# Nanobody substitutions at a strand and helix surface of isopentenyl-diphosphate Delta-isomerase

A protein surface built from strands, helix and loops mixes nonpolar side chains with charges and backbone polar groups. A binder must cover the former while compensating the latter for any water it displaces. Here a 114-residue nanobody (VHH) was varied against such a site on isopentenyl-diphosphate Delta-isomerase from Hyphomicrobium.

Target sequence: MLLEEVVLVDHEDNEIGFAEKLEAHRQGALHRAFSVMVWDSKGRLLLQRRQVDKYHSGGLWTNTCCGHPRPGETTLQAAARRLNEEMRVICPLTPIGTFTYRAELDAGLTEHEFVHVFRGTYDGVIAPDPVECDGYSWTSPDVIRKQVAAEPQCFSAWFKKYVEAEWPIAPPG

Starting nanobody: QVQLVETGGGLVQPGGSLRLSCTASGFTFSRYVMTWYRQAPGKQRELVAVIYVIGGETNYTDSVRGRFTISRDNTKNMVYLQMNSLKPEDTAVYYCNVGTYDSWGQGTQVTVSS

Modelled complex:
């Protein structure tokens, strides 16, 4: 069984190699990622609270789902797989754009990611996998902005960058 | 290396129009969401408009909806912001962006004043 690997990329998202996931974060190496934004019909974004035992950013609120494609996996395949695993949601996902960022995380780790951003819609029951996630919330963008401004320490580093950039968490137009 | 160069700013009277342009290089332009932001003195930078890759979908902040139009030309690697019915509150430095959190151009100044 192979170690969990991520896809190393250049700034054009060309695959240039692979690295073990934790080592890529220790080195701050640019790697491919995805983020999923699931909206309900009331214009609210599905947020998750990360399980406290996650290897970084445990106990923090963030967007619906994020993660890394495996070698040979498309970002859409990875996004759909992880959305189902973590949040137990199955819905069509639309790629809406890409976002590159660098952020210092807890435990001496650095995220440096080329992120494929996906949007989905879902109005069903939310029952996330408790191993991955210990809370969820349907939250409007206005409330999100207020909460992040008031208590930024409660949100993941990448989610705060999405809030600052705004377009990754803009409701469908 | 990603380079974004904004042009087309200037001084204009209320009710007037300007067209901003952004020339982009150093990446495969057609693959990326393009955005316009603005920053007024003493204020945080705010999103103005976004044009997505798929379907030509656009979105706007409420204060400019119906007055501003974002567009792109993938053959010229250009993104545009047509600004009509300008108001003094539109006065700001305008920046285009390609979804990079850490890289910004110099921007172009728009001043709406009598």
């Amino acid at each position: 069984m192979l170690l969990e690997e991520v896809v190393l990329v250049d700034h054009e998202d060309n695959e240039i190699g692979f690295a073990e996931k934790l080592e890529a974060h220790r080195q701050g190496a640019l790697h491919r990622a995805f983020s999923v934004m699931v909206w309900d019909s009331k214009g609210r974004l599905l947020l998750q609270r990360r399980q406290v035992d996650k290897y970084h950013s445990g106990g923090l609120w963030t967007n619906t789902c994020c993660g890394h494609p495996r070698p040979g996996e498309t970002t859409l395949q990875a996004a759909a797989r992880r959305l189902n695993e973590e949040m137990r949601v199955i819905c069509p996902l639309t790629p809406i754009g890409t976002f590159t960022y660098r952020a210092e995380l807890d435990a001496g780790l650095t995220e440096h990611e080329f992120v494929h951003v996906f949007r989905g819609t879902y109005d069903g029951v939310i029952a996330p996998d408790p191993v991955e996630c210990d809370g969820y919330s349907w939250t409007s963008p206005d409330v999100i902005r207020k909460q992040v401004a008031a208590e930024p320490q409660c949100f993941s580093a990448w989610f705060k960058k999405y809030v600052e950039a705004e377009w990754p968490i803009a409701p469908p137009g | 290396q990603v380079q974004l160069v904004e042009t087309g700013g200037g001084l204009v009277q209320p009710g007037g129009s300007l067209r901003l342009s952004c020339t982009a290089s150093g990446f495969t332009f057609s693959r990326y969401v393009m955005t316009w932001y603005r920053q007024a003195p003493g204020k945080q930078r705010e999103l103005v408009a976004v044009i997505y890759v798929i379907g030509g979908e656009t979105n706007y902040t409420d204060s400019v909806r119906g007055r501003f139009t974002i567009s792109r030309d993938n053959t010229k690697n250009m993104v545009y912001l047509q600004m009509n019915s300008l108001k003094p509150e539109d006065t700001a430095v305008y920046y285009c962006n390609v979804g990079t959190y850490d890289s910004w151009g110099q921007g172009t100044q728009v001043t709406v004043s009598s």

All structures were predicted, and every binding outcome was computed from them rather than measured. Residues are numbered sequentially along each chain, not by an antibody scheme. Each variant was made from the running best and compared with it.

## CDR1 and CDR3

T100D, in CDR3, came out behind the starting design in the prediction. Neither design could be placed reliably on the target, so no contacts explained the effect of the added charge.

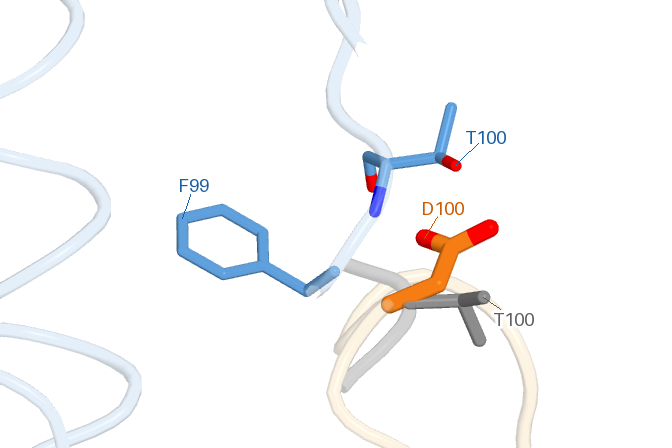
Close-up of T100D with target Phe99 and Thr100, showing the old side chain in gray, the new one in orange and target residues in blue. The close-ups each come from a single predicted structure, whose polar contacts are dashed; a bond that most other predictions lack is treated as absent in the text.

T35I, in CDR1, was predicted to weaken binding. It replaced a small polar side chain with a larger nonpolar one, but the binding position remained uncertain and the starting design was kept.

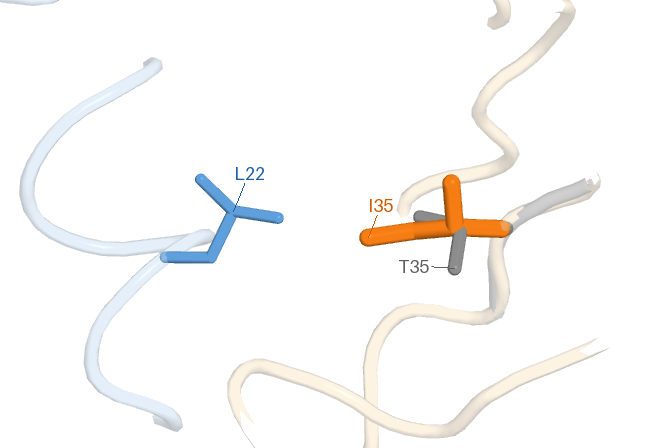
T35I near target Leu22, with the old binder laid onto the new pose.

Y32S/T35I/T100D was expected to enhance affinity and became the running best. A defined complex emerged, with binder Ile35 against target Trp167, binder Asp100 against target Thr100, and binder Ser32 just grazing target Thr98. Two of these substitutions had been unfavorable alone. Either removing the tyrosine ring mattered or the changes depended on one another, but Y32S was not tested separately.

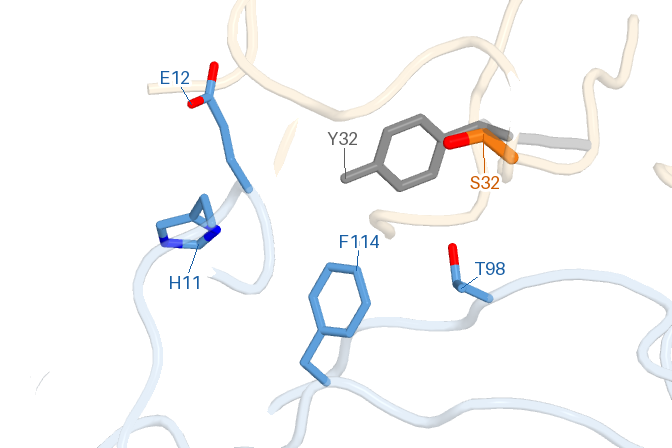
Y32S with target His11, Glu12, Thr98 and Phe114.

## CDR3 beside the target helix

Y101F was predicted to bind much more weakly. Binder Tyr101 had rested against target Phe99 and Ala165 and shared a backbone hydrogen bond with target Thr100. With phenylalanine, the complex was no longer reliably defined. The missing hydroxyl had made no identified hydrogen bond, so the contacts did not explain the loss.

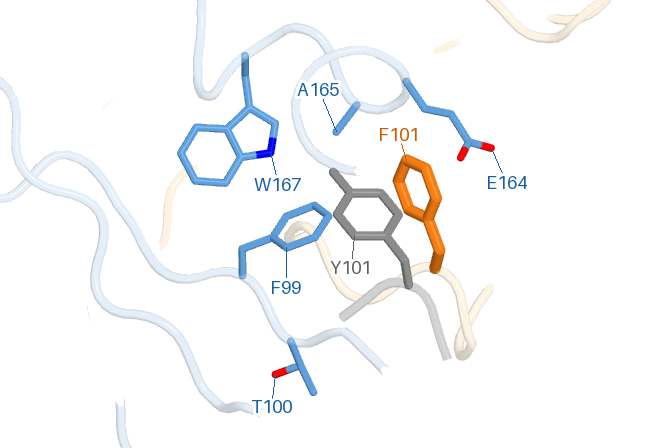
Y101F with target Phe99, Thr100, Glu164, Ala165 and Trp167.

Y101L came out ahead in the prediction and was carried forward. Binder Leu101 kept the contacts with target Phe99 and Ala165 and added Glu164, although the backbone bond to Thr100 disappeared. Elsewhere, binder Asn59 gained a hydrogen bond to the backbone of target Pro171. Leucine also lacks a hydroxyl, so that group was evidently dispensable. A branched aliphatic chain may have fitted between strand and helix better than a flat ring.

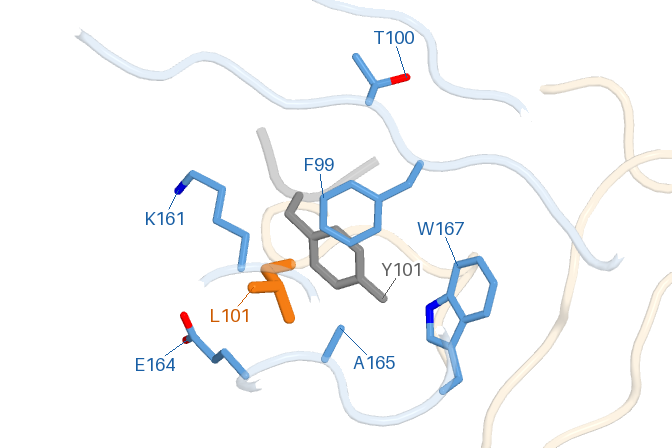
Y101L with target Phe99, Thr100, Lys161, Glu164, Ala165 and Trp167.

## The CDR loops along the target strand

F29L, in CDR1, was predicted to strengthen binding and joined the running best. Neither side chain touched the target consistently, so the effect was probably indirect, perhaps through the shape of the loop. Binder Val53 gained a backbone hydrogen bond with target Ile96 and a contact with Gly97, and binder Leu101 reached target Lys161. The bond from binder Asn59 to target Pro171 was lost.

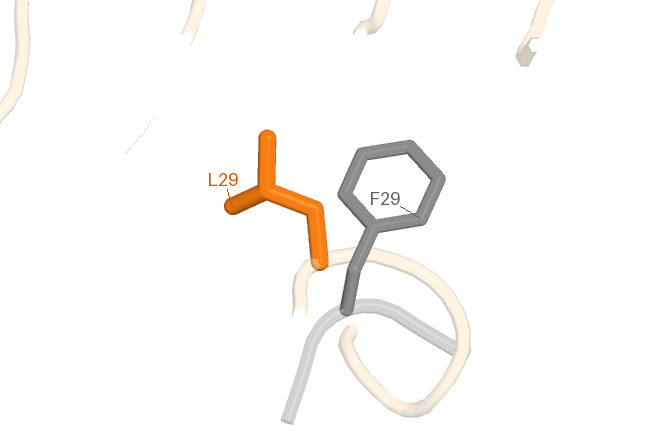
F29L, with no target residue close enough to be drawn.

T28N/I35T/V53Y fell far behind in the prediction. Binder position 28 lost its faint contact with target Glu12, while the restored Thr35 still touched target Trp167. In CDR2, Tyr53 lay against target Pro95, Ile96 and Gly97 but lacked valine's backbone bond to Ile96. A salt bridge between binder Arg45 and target Glu164 also disappeared, as did the contact of binder Leu101 with target Lys161. The bulky ring may have displaced the backbone, though the three effects could not be separated.

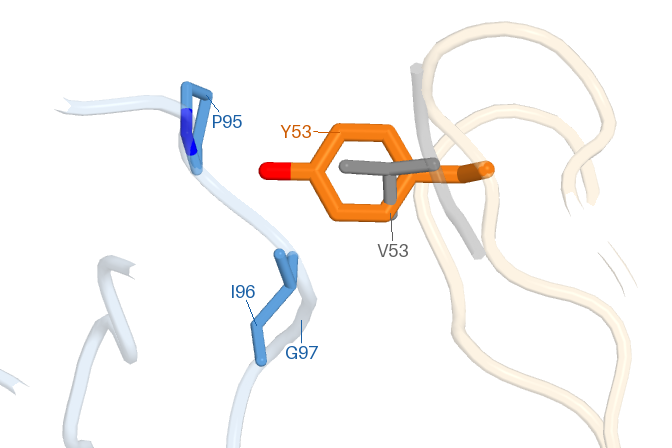
V53Y with target Pro95, Ile96 and Gly97.

D100Y was expected to reduce affinity sharply. Binder Asp100 had sat against target Thr100, whereas the tyrosine variant had no dependable binding position. This spot may have offered too little room for an aromatic ring.

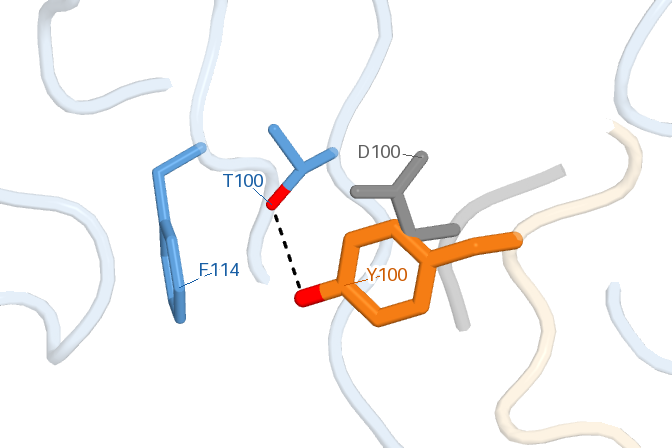
D100Y with target Thr100 and Phe114.

G99Y, one position earlier in CDR3, was also predicted to weaken binding greatly. Binder Gly99 had formed a backbone hydrogen bond with target Thr100, and the variant could not be placed with confidence. Glycine permits close approach and unusual backbone angles, either of which tyrosine could have prevented.

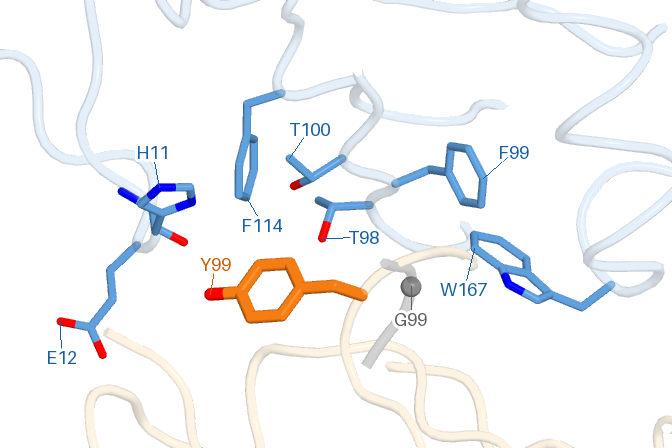
G99Y laid onto the earlier design's pose, with target Thr98, Phe99, Thr100, Phe114 and Trp167 among the residues drawn.

Y52L/V53D/I54T, all in CDR2, was predicted to bind far more weakly. Binder position 52 exchanged its contact with target Ile96 for one with Trp167. Binder Asp53 kept the backbone bond and contact with Ile96 but lost Gly97. Binder Thr54 still touched target Thr94 and replaced packing against Pro95 with a hydrogen bond to its backbone. Polar groups probably suited this largely nonpolar stretch poorly, although no substitution was isolated.

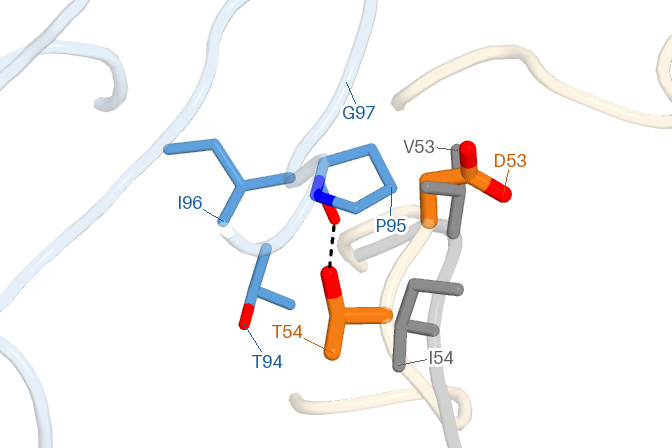
V53D and I54T with target Thr94, Pro95, Ile96 and Gly97.

With V33D/E57R/L101K, predicted affinity was greatly reduced. No reliable complex remained. Binder Val33 had covered target Gly97 and Trp167, and binder Leu101 had lain among target Phe99, Lys161, Glu164 and Ala165, so both replacements put charge where nonpolar side chains had packed. E57R reversed the charge that had paired with target Arg119. Any of the three could have been responsible.

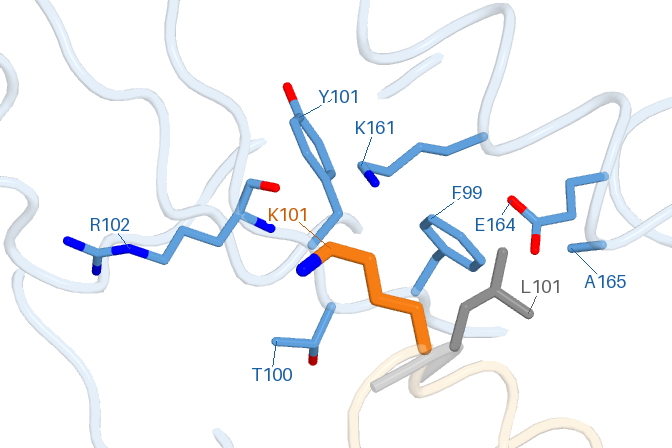
L101K laid onto the earlier design's pose, with target Phe99, Lys161, Glu164 and Ala165 among the residues drawn.

G99D came out far behind in the prediction. As with tyrosine, the defined complex was lost, and with it the glycine's backbone bond to target Thr100. Even a much smaller side chain seemed hard to accommodate, and burying a carboxylate may have added to the cost.

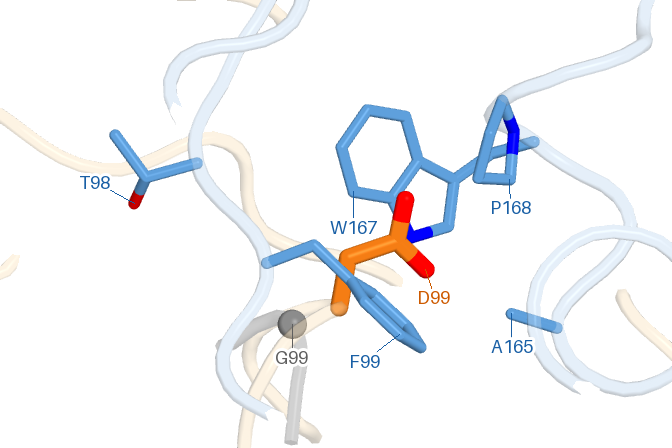
G99D laid onto the earlier design's pose, with target Thr98, Phe99, Ala165, Trp167 and Pro168.

## CDR2 and the surroundings of target Ile96

Y52H was expected to reduce affinity. Binder His52 retained tyrosine's contact with target Ile96 and added a hydrogen bond to its backbone, while binder Arg31 gained one to the backbone of target Glu12. However, neighboring binder Val53 lost its backbone bond to Ile96 and its packing against Ile96 and Gly97. The new bonds apparently did not make up for that loss.

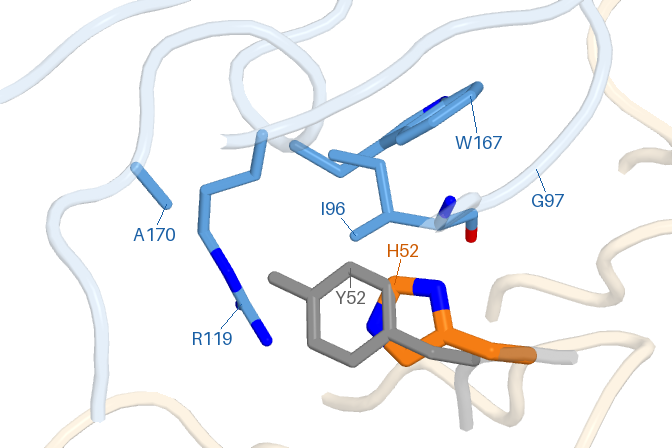
Y52H with target Ile96, Gly97, Arg119, Trp167 and Ala170.

I35V/Y52F/G99S was predicted to weaken binding severely. Binder Val35 still touched target Trp167, and binder Phe52 reached both Ile96 and Trp167. Binder Ser99 kept the backbone bond with target Thr100, contacted Phe99 and Trp167, and hydrogen-bonded to the latter. Yet binder Val53 again lost its hold on target Ile96 and Gly97. Added contacts around the tryptophan may have come at the expense of strand pairing, though the cause could not be assigned to one substitution.

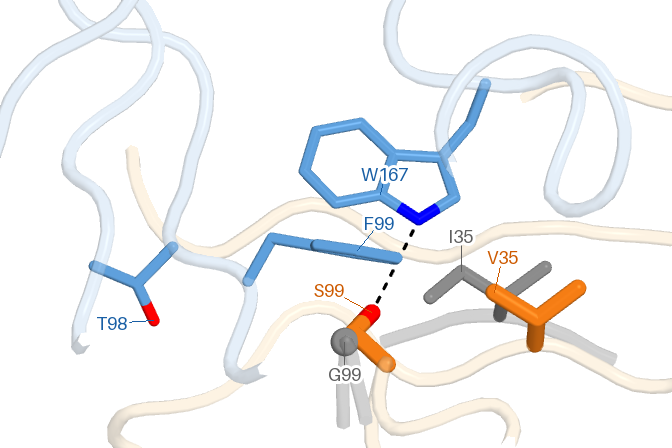
G99S and I35V with target Thr98, Phe99 and Trp167.

F27R/V53I/D102S was predicted to bind more tightly and became the running best. In CDR1, Phe27 had leaned on target Glu12, whereas Arg27 bonded to Glu12 through its own backbone and also hydrogen-bonded to target Thr98. Binder Ile53 preserved valine's backbone bond and packing and extended to target Pro95. Binder position 102 lost a marginal contact with target Arg102. The salt bridge from binder Arg45 to target Glu164 and the contact of binder Leu101 with target Lys161 both disappeared. The gains at positions 27 and 53 plausibly outweighed these losses, but neither was tested alone.

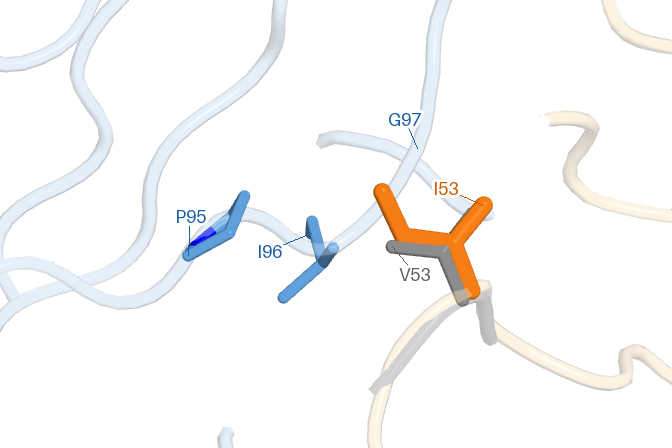
V53I with target Pro95, Ile96 and Gly97.

## The assembled interface

The best design overall carried F27R/F29L/Y32S/T35I/V53I/T100D/Y101L/D102S. It came out far ahead of the start in the prediction, with a confidently modelled interface.

Final nanobody: QVQLVETGGGLVQPGGSLRLSCTASGRTLSRSVMIWYRQAPGKQRELVAVIYIIGGETNYTDSVRGRFTISRDNTKNMVYLQMNSLKPEDTAVYYCNVGDLSSWGQGTQVTVSS

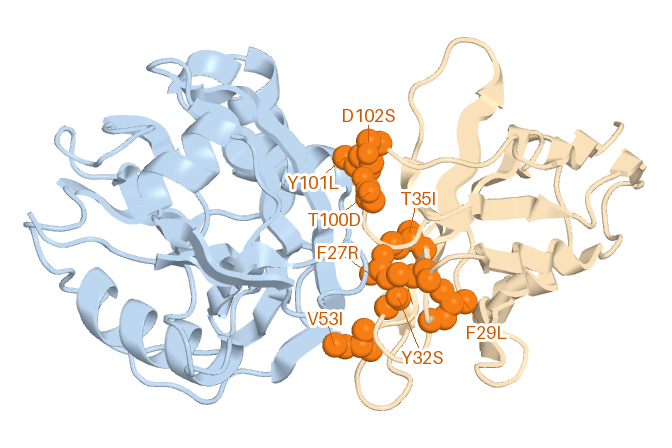
The whole final complex, with the target in pale blue, the binder in pale orange and side chains that differ from the start as orange spheres.

The predictions favored a binder that followed the target strand from Thr94 to Thr100, with backbone hydrogen bonds from binder Ile53 to target Ile96 and from binder Gly99 to target Thr100. Tyrosine at binder position 52 and branched nonpolar residues at 53 and 54 covered one end of this strand. At the other, glycine was preferred at 99, aspartate over tyrosine at 100, and leucine over either aromatic residue tried at 101.

Target Trp167 was surrounded by the aliphatic binder residues Val33, Ile35, Leu47 and Val50. Polar contacts lay around this core, joining binder Arg27 and Thr28 to target Glu12, binder Glu57 to target Arg119, and the framework residues Tyr37 and Leu47 to target Ala165 and Glu166, respectively. The predictions argued against charge at the nonpolar packing positions, bulky rings at binder positions 99 and 100, and extra contacts gained at the cost of backbone pairing with target Ile96.